# Designing an antibody against an anti-sigma factor antagonist

The target is an anti-sigma factor antagonist from the Terrabacteria group, and the sequence shown may cover just one domain.

Target sequence: MEFGEQDAGTYMTLAPEGRLNLISAPPLKARVDDLVREGRTRVVVDLGAVDHIDSSGLGALVGGLKAARQAGGDLRIARAGEQVRAVLKLTNLDRILVPYRTVEEAGHDW

The binder is an antibody Fv, made of a heavy and a light variable domain.

Starting design: VH: QVQLVQSGAEVKKPGASVKVSCKASGYTFTSFQIHWVRQAPGQGLEWMGYIDPKDGETKYNEKFKGKATMTSDTSASTAYMELSSLRSDDTAVYYCARFLDYYDTYFAYWGQGTTVTVSS VL: DIVMTQSPSTLSASVGDRVTITCKASQSVGFLLAWYQQKPGKAPKLLISDATDLQSGVPSRFSGSGSGTEFTLTISSLQPDDFATYFCQQYGMLPYTFGQGTKLEIK

Predicted starting complex, target first:
């Protein structure tokens, strides 16, 4: 497993590290899909250790969001750095992937 | 059933302006951005920008900054795009479009298009 | 801006043929690519999203593949209703950009 996971009871946290790009995005997307299939439909992606995201990484986050919501849950992001927040704004994705300051804030109503 | 119904064709002289409307129905108007896409005769499609009716936020393709102004009227569930200082190369079909769902970034719903013809 | 280049620009084919249209991005867009069909005088119709996801109501003879910078739309057995112009669109970065189009004509 290329990234940390934590079971917070009512939601799962995934914590990728480094770059979220064409190479690293597929494993993240696959893990979200597996969690949803297992009934864990509430996911927080902790981006605090991610220093770079591109359109492949954004696609994985959006794809995970779609999968979670189709199953009655949601996918949220937390602790996004400056580069990640800038890319979200430049791609018109900050409207659907609102970056929470902390993982706890992202899961506060779960 | 989501529908986007646009205003009718317009013929304008160079230097005039035109305001195209896009009336939305079948969904909550303030929940989705309205995007504008143009297609010049025999040409491909160009994304022009969007208006978010929730708060009035706009984003323009730099190519159309200063040419296009996008607004909305939430009480009428209608988005508008005004083109100023019209030139003959502004002759095109102008579409309004909406994403499939709020978390998508591709266009599932399109207006029927408004032909704007600028002739001297 | 990300430039989307389609090939071929025009394609002549017969009913029953398998046709392939390609779309190349000037830089990676991951999976963030859609395909549209447009008939004369009509608005574009969404066929495929996220490179491979067939839209509801679109016939299964349409399929998409690819990721990163190269994408393919395939029609496995061409039908009379399929003669149209096809566009790809990237949404990995603003401004959204479209390919120049591929006109599919009856042979």
């Amino acid at each position: 497993m290329e990234f940390g996971e934590q079971d917070a009871g009512t939601y799962m946290t995934l914590a990728p590290e480094g770059r979220l790009n064409l190479i690293s995005a597929p494993p993240l997307k696959a893990r979200v899909d597996d969690l949803v299939r297992e009934g864990r439909t509430r996911v927080v992606v902790d981006l605090g250790a991610v220093d770079h995201i591109d359109s492949s990484g954004l696609g994985a986050l959006v794809g995970g969001l779609k999968a979670a919501r189709q199953a009655g849950g949601d996918l949220r992001i937390a602790r996004a750095g400056e580069q990640v927040r800038a890319v979200l704004k430049l791609t018109n994705l900050d409207r659907i992937l609102v970056p929470y300051r902390t993982v706890e804030e992202a899961g506060h109503d779960w | 059933q989501v529908q986007l119904v646009q205003s009718g064709a317009e013929v304008k002289k160079p230097g005039a302006s035109v305001k195209v409307s896009c009336k939305a129905s079948g969904y909550t108007f303030t929940s989705f951005q309205i995007h504008w896409v143009r297609q010049a005769p025999g040409q491909g499609l160009e994304w022009m920008g969007y208006i978010d009716p929730k708060d009035g936020e706009t984003k323009y393709n730099e190519k159309f900054k200063g040419k296009a102004t996008m607004t909305s009227d939430t009480s009428a569930s209608t988005a508008y795009m005004e083109l100023s200082s019209l030139r003959s190369d502004d002759t095109a079909v102008y579409y309004c479009a909406r994403f499939l769902d709020y978390y998508d970034t591709y266009f599932a719903y399109w207006g029927q298009g408004t032909t704007v013809t600028v002739s001297s | 801006d990300i430039v989307m280049t389609q090939s071929p620009s025009t394609l002549s084919a017969s009913v029953g043929d398998r046709v392939t249209i390609t779309c190349k991005a000037s830089q990676s867009v991951g999976f963030l690519l859609a395909w549209y069909q447009q008939k004369p005088g009509k608005a574009p119709k969404l066929l495929i999203s996220d490179a491979t996801d067939l839209q509801s109501g679109v016939p299964s003879r349409f399929s998409g593949s690819g990721s990163g910078t190269e994408f393919t739309l395939t029609i496995s057995s061409l039908q009379p209703d399929d003669f149209a112009t096809y566009f790809c669109q990237q949404y990995g970065m603003l401004p959204y950009t479209f390919g120049q189009g591929t006109k599919l004509e009856i042979k």

The site on the target combines helical residues (S55, L58, G59, V62, G63, L65, K66, R69, K89 and L90) with loop residues (T91, N92, L93, R95 and I96). Antibody residues are marked heavy or light and numbered sequentially along each chain. All structures and binding effects here are computed estimates, and none has been checked by experiment. Each trial makes one mutation in the baseline, the best design up to that point.

## The CDR3 loops of both chains

What does light G92→L, in CDR-L3, do to predicted affinity?

Predicted affinity rises. The glycine only grazes target S55 and T91, whereas the leucine rests against S55. A nonpolar side chain probably fills space that glycine leaves empty, and it may also make the loop less flexible. The mutation joins the baseline.

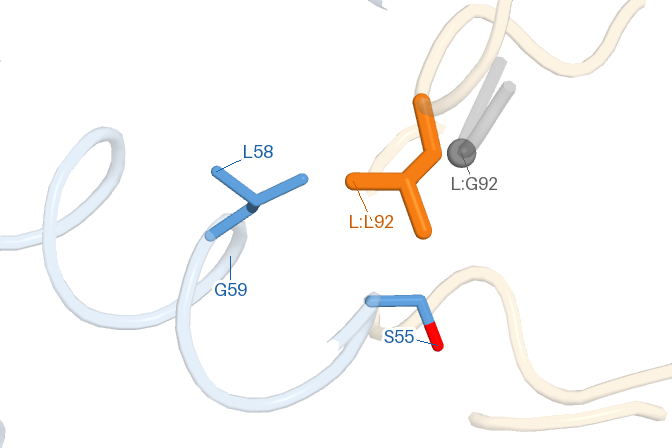
Light G92→L beside target S55, L58 and G59, with the old residue in gray, the new side chain in orange and the target's residues in blue. Only one of the repeated predictions is pictured each time, with dashes for its possible hydrogen bonds; the description keeps to bonds found in a majority of the models.

How does heavy Y102→P, in CDR-H3, fare?

It is predicted to impair binding and is set aside. The tyrosine hydrogen-bonds to target R69 and lies against R69 and I96. Proline keeps the backbone hydrogen bond to target R95 but loses the other contacts, while light L32 gains one with target V62. This suggests that the tyrosine side chain contributes something the backbone alone cannot supply.

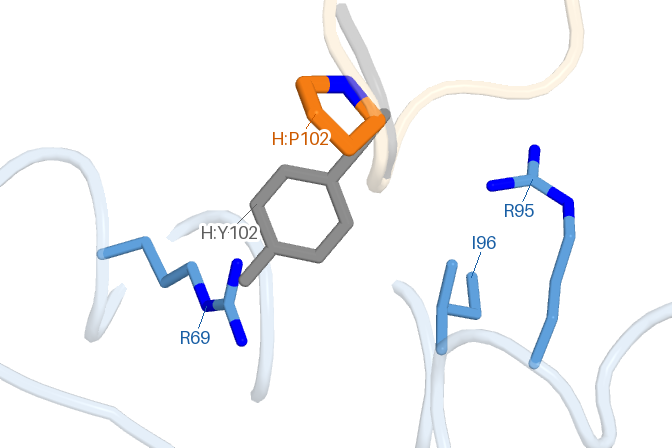
Heavy Y102→P with target R69, R95 and I96.

What follows from light L94→Q, in CDR-L3?

Predicted affinity falls sharply, so the leucine stays. It sits against target T91 and N92, whereas the glutamine variant cannot be placed reliably on the target. A longer, flexible polar side chain may fit poorly beside this loop, but there are no dependable new contacts to confirm that.

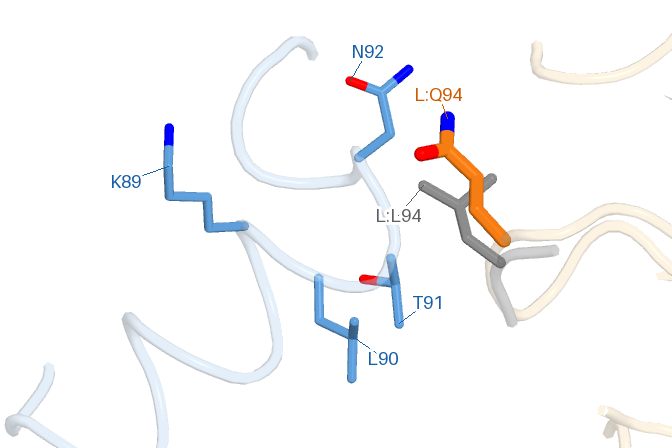
Light L94→Q near target K89, L90, T91 and N92.

How does light Y96→H, further along CDR-L3, compare with the baseline?

It is far inferior by the score and is dropped. The tyrosine forms a hydrogen bond with target N92, and with histidine the modeled complex has no trustworthy arrangement. Histidine is also aromatic and can form hydrogen bonds, but it is shorter, so reach and geometry may matter here.

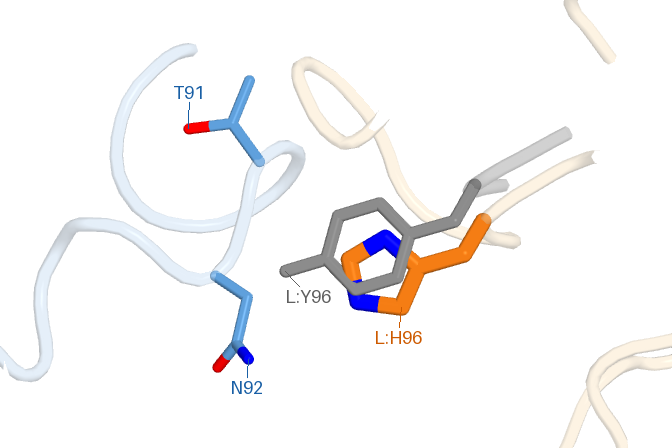
Light Y96→H alongside target T91 and N92.

## CDR-L1 and the CDR3 loops

What is the effect of light G30→A, in CDR-L1?

Predicted affinity is much higher, and the mutation is carried forward with light G92→L. The glycine has no persistent contact with the target, and even the alanine only brushes target S55 and G59. The larger changes lie elsewhere. Light F31 gains contact with target V62, and heavy Y103 forms a hydrogen bond to target R69. Heavy Y102 leaves R69 and gains a hydrogen bond to the backbone of target R95.

So faint a touch from a methyl group is unlikely to explain the whole gain. Alanine allows fewer backbone conformations than glycine, and it may steady the loop in a way that seats both chains better.

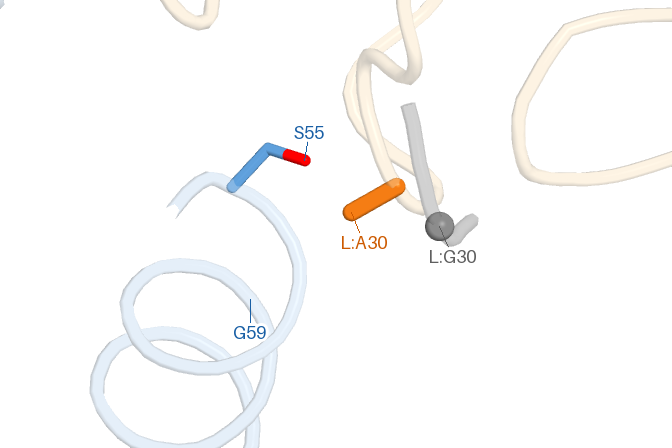
Light G30→A next to target S55 and G59.

Back in CDR-L3, what comes of light Y96→D?

It is predicted to destabilize the complex, and the baseline stands. Aspartate loses the tyrosine's hydrogen bond to target N92 and finds no lasting contact of its own. Heavy Y50 also loses its hydrogen bond and packing with N92. Light Y96 therefore seems to help organize a site that the two chains build together.

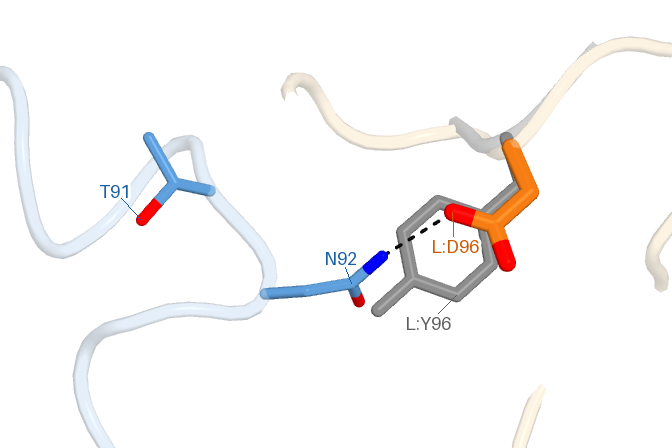
Light Y96→D with target T91 and N92.

Where does heavy Y103→E, in CDR-H3, leave predicted affinity?

Predicted affinity is lower, so the tyrosine is retained. It hydrogen-bonds to target R69 and presses against R69 and I96, while glutamate merely skims target K66, R69, R95 and I96. A negative charge might seem suited to these basic neighbors, but no salt bridge appears. Nearby opposite charges apparently do not replace a well-placed ring and hydrogen bond.

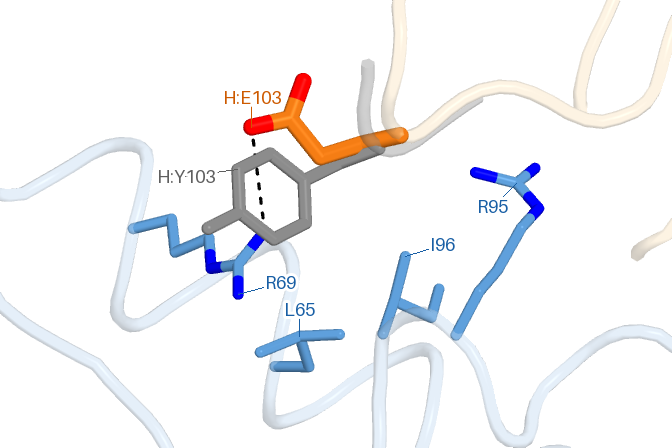
Heavy Y103→E among target L65, R69, R95 and I96.

What happens with light F31→N, in CDR-L1?

It is predicted to impair binding severely and is not kept. The phenylalanine covers target G59, V62 and G63, whereas asparagine makes no sustained contact. Glycines leave a shallow, open patch on a helix, which probably suits a broad nonpolar ring much better than a small polar amide.

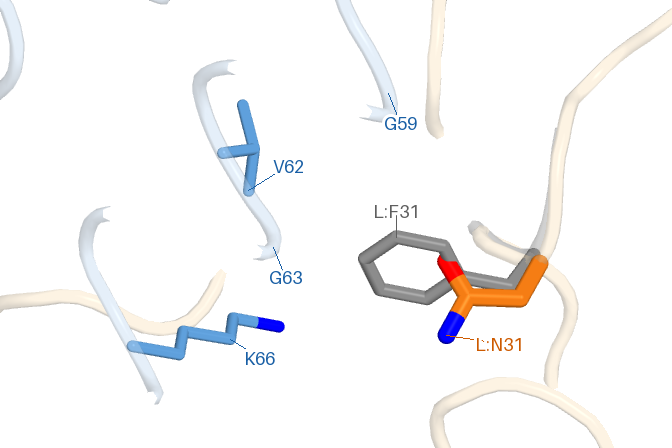
Light F31→N beside target G59, V62, G63 and K66.

How does the design respond to light L92→I, in CDR-L3?

Predicted affinity is about the same, and leucine remains in the baseline. The leucine now lies against both target S55 and L58, and isoleucine does likewise. This spot appears to accept a nonpolar side chain of this size with either branching pattern.

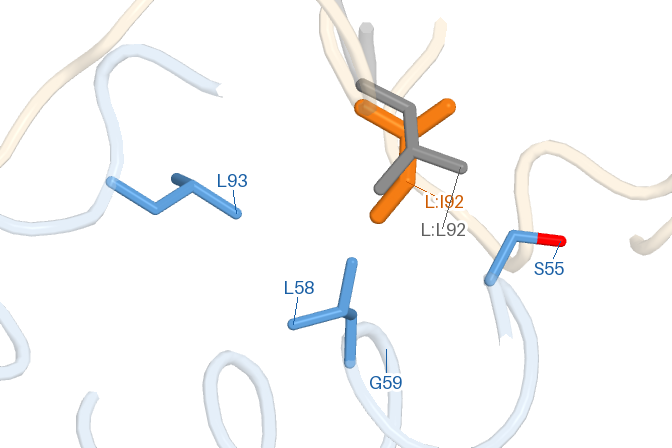
Light L92→I with target S55, L58, G59 and L93.

What does light Y96→E do in the same loop?

Predicted affinity falls steeply, and the mutation is discarded. Glutamate comes just within reach of target N92 but does not reproduce the tyrosine's hydrogen bond. As with aspartate, heavy Y50 loses its bond and packing to N92, which supports a structural role for the light-chain tyrosine. The contacts do not explain why glutamate costs more than aspartate.

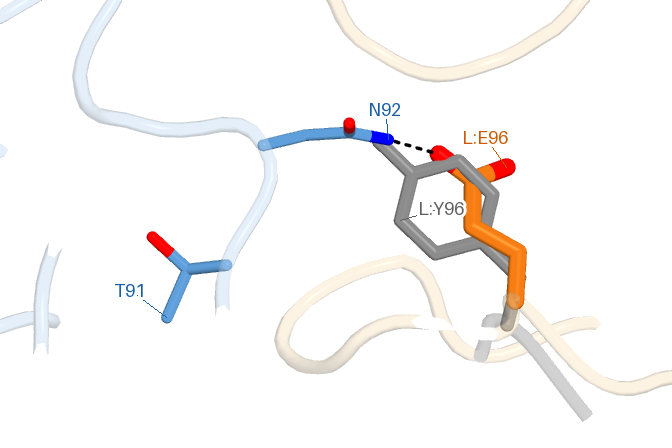
Light Y96→E near target T91 and N92.

In CDR-H3, how does heavy Y102→L measure up?

It is inferior by the score, leaving the baseline unchanged. The tyrosine lies against target I96 and hydrogen-bonds with target R95, using backbone groups on both sides. Leucine manages only a glancing contact with I96, and neighboring heavy Y103 loses its hydrogen bond to target R69. Together with the proline result, this suggests that nonpolar character alone is insufficient here.

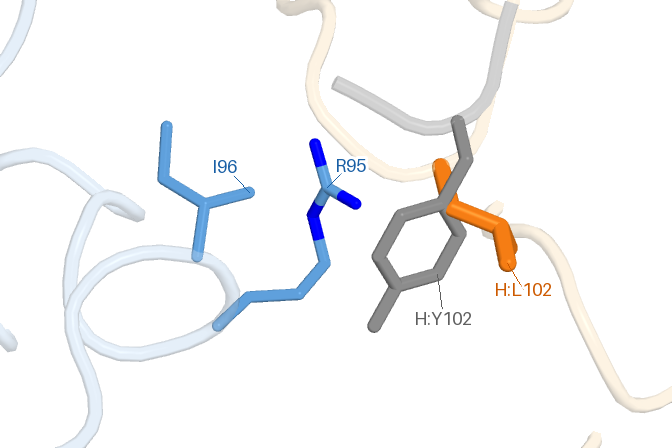
Heavy Y102→L next to target R95 and I96.

What is the outcome of light F31→I, in CDR-L1?

It is predicted to destabilize the complex greatly, so phenylalanine stays. Isoleucine holds none of the ring's contacts with target G59, V62 and G63, and heavy Y102 comes away from target I96. A new salt bridge between heavy E57 and target K89 does not make up the difference. Since a polar and a nonpolar replacement both lose this patch, the ring's size and flatness are probably what count.

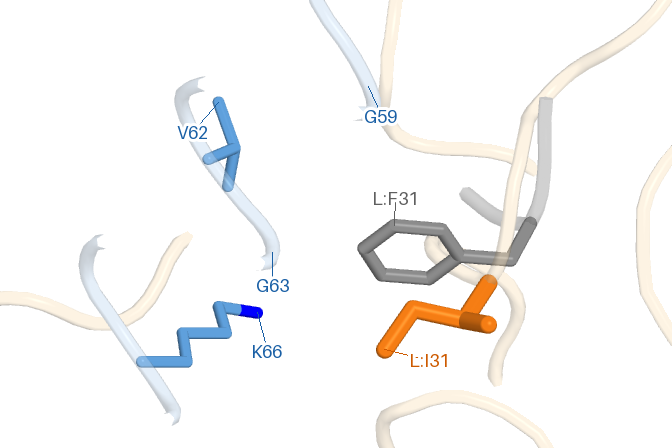
Light F31→I alongside target G59, V62, G63 and K66.

## Along the target's loop and helices

How does light L94→N, in CDR-L3, affect the complex?

Predicted affinity is essentially unchanged, and the baseline keeps leucine. Both residues form a backbone-to-backbone hydrogen bond with target L90, but asparagine gives up the leucine's packing against target L90, T91 and N92. Heavy Q33 and Y50 also lose their hold on N92.

In exchange, the backbones of light L92 and M93 hydrogen-bond to target N92, and light L92 meets target L93. The gains seem to offset the losses, so a similar outcome can conceal a rearranged interface. The contrast with glutamine suggests that fit matters more here than polarity.

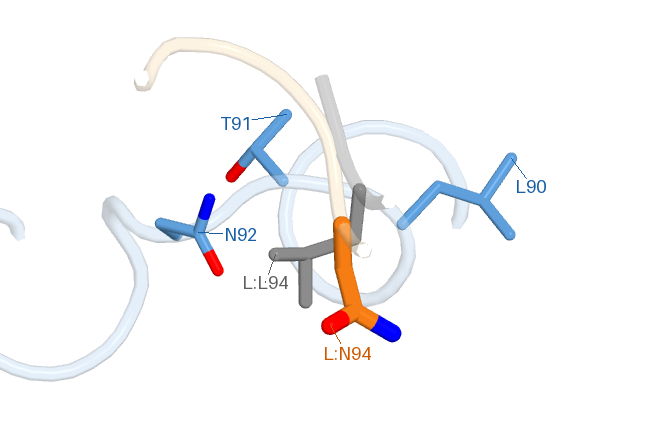
Light L94→N with target L90, T91 and N92.

What results from light L92→K, also in CDR-L3?

Predicted affinity is far lower, and the mutation is left behind. Leucine nestles against target S55 and L58, while the lysine variant yields no reliable binding geometry. A plausible reason is the cost of bringing a charge next to nonpolar L58, where leucine and isoleucine both fit.

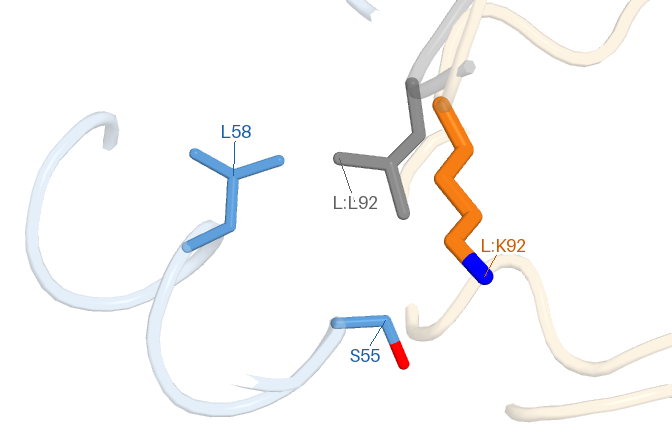
Light L92→K beside target S55 and L58.

Over in CDR-H1, what does heavy Q33→L bring?

It is predicted to impair binding greatly, so glutamine is kept. Leucine cannot make the glutamine's hydrogen bond to target N92 and leans on target R95 instead. That arginine gains salt bridges with heavy D52 and E57, but loses its packing with heavy F99 and its hydrogen bonds with heavy Y102, which bonds to target R69 again. The new salt bridges appear to be a poor trade for the baseline's arrangement around the target loop.

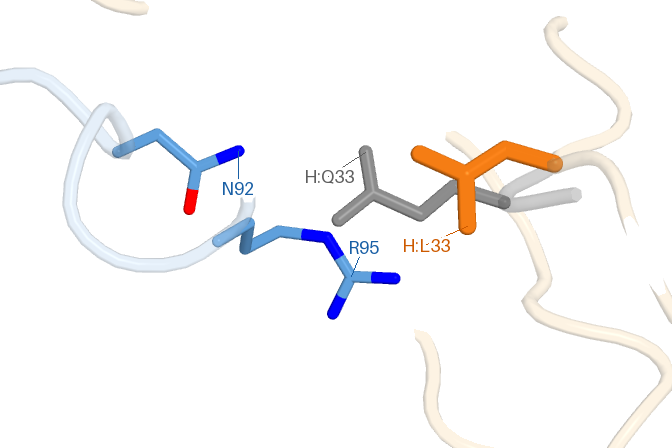
Heavy Q33→L near target N92 and R95.

How does heavy Y103→T, in CDR-H3, turn out?

It is far inferior by the score and is not adopted. Threonine still contacts target R69 but lacks the tyrosine's hydrogen bond to it and its packing against target I96. Heavy Y102 also loses I96, along with its bond to the backbone of target R95. The adjacent tyrosines seem to support each other, and this wider disruption may be why threonine costs more than glutamate.

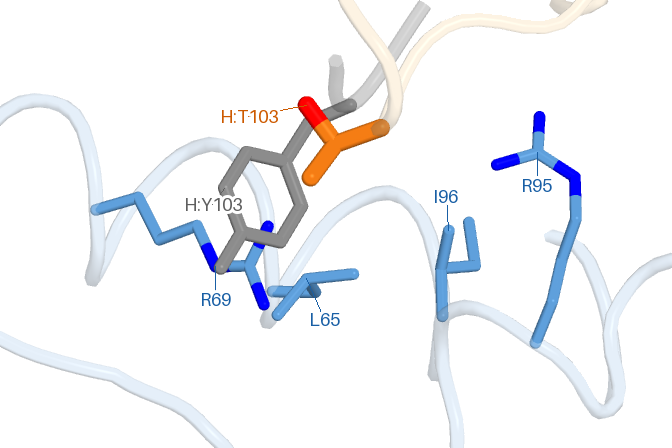
Heavy Y103→T among target L65, R69, R95 and I96.

What does heavy Y50→A, in CDR-H2, mean for predicted affinity?

Predicted affinity falls, and the tyrosine remains. It both hydrogen-bonds to target N92 and rests against it, whereas alanine has no consistent target contact. Heavy K59 picks up a hydrogen bond to N92 and a salt bridge with target D94, but this flexible side chain apparently cannot fully stand in for the ring.

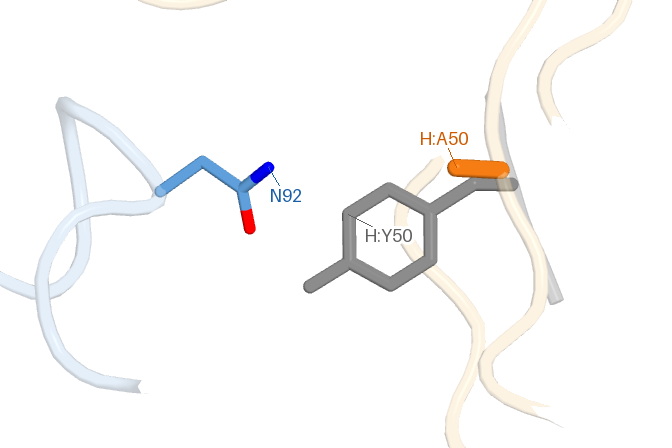
Heavy Y50→A next to target N92.

How does light L32→I, in CDR-L1, compare with the baseline?

It is predicted to destabilize the complex and is passed over. Either side chain contacts target V62, but with isoleucine, neighboring light F31 loses its own contact with that valine. Branching closer to the backbone may nudge the ring aside. The same swap is neutral at light position 92, so how conservative a mutation is depends on its surroundings.

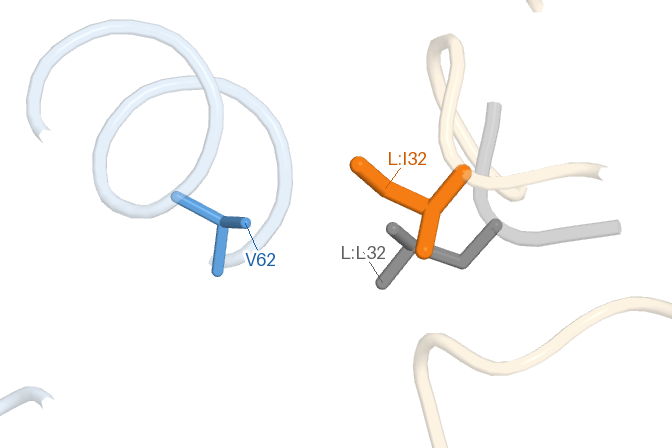
Light L32→I with target V62.

## The interface as a whole

The best design overall is light G30→A + light G92→L. Its predicted affinity is much higher than that of the starting design, and its interface is modeled with confidence.

Final design: VH: QVQLVQSGAEVKKPGASVKVSCKASGYTFTSFQIHWVRQAPGQGLEWMGYIDPKDGETKYNEKFKGKATMTSDTSASTAYMELSSLRSDDTAVYYCARFLDYYDTYFAYWGQGTTVTVSS VL: DIVMTQSPSTLSASVGDRVTITCKASQSVAFLLAWYQQKPGKAPKLLISDATDLQSGVPSRFSGSGSGTEFTLTISSLQPDDFATYFCQQYLMLPYTFGQGTKLEIK

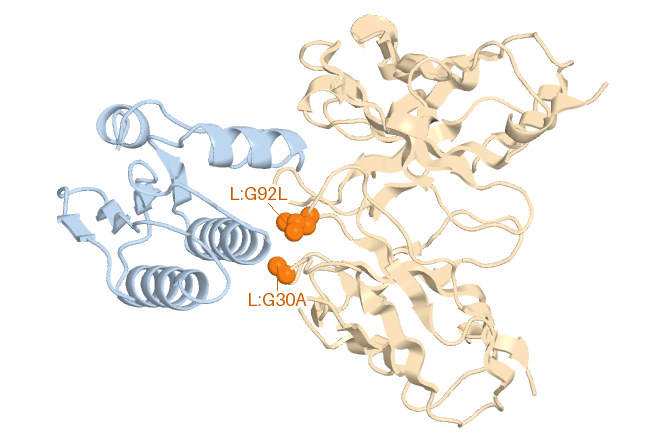
The whole final complex, with the target in pale blue, the binder in pale orange and the side chains of light A30 and L92 as orange spheres.

On the target helix running from S55 to R69, the predictions favor closely fitted nonpolar side chains from the light chain. These are alanine at light 30, phenylalanine at light 31 over target G59, V62 and G63, leucine at light 32, and leucine or isoleucine at light 92 against target S55 and L58. Light D50 adds a modeled salt bridge to target K66, although no trial tests its value.

Around target N92, they favor hydrogen bonds from glutamine at heavy 33 and tyrosines at heavy 50 and light 96. Light 94 bonds through its backbone to target L90 and accepts leucine or asparagine, but not glutamine. Target R69, R95 and I96 are best served by tyrosines at heavy 102 and 103, which combine packing with hydrogen bonding.

The predictions argue against replacing these aromatic residues with smaller ones, removing the polar group at heavy 33, or introducing lysine at light 92 or an acidic residue at light 96 or heavy 103. They also favor preserving the fit among neighboring side chains over gaining salt bridges at its expense.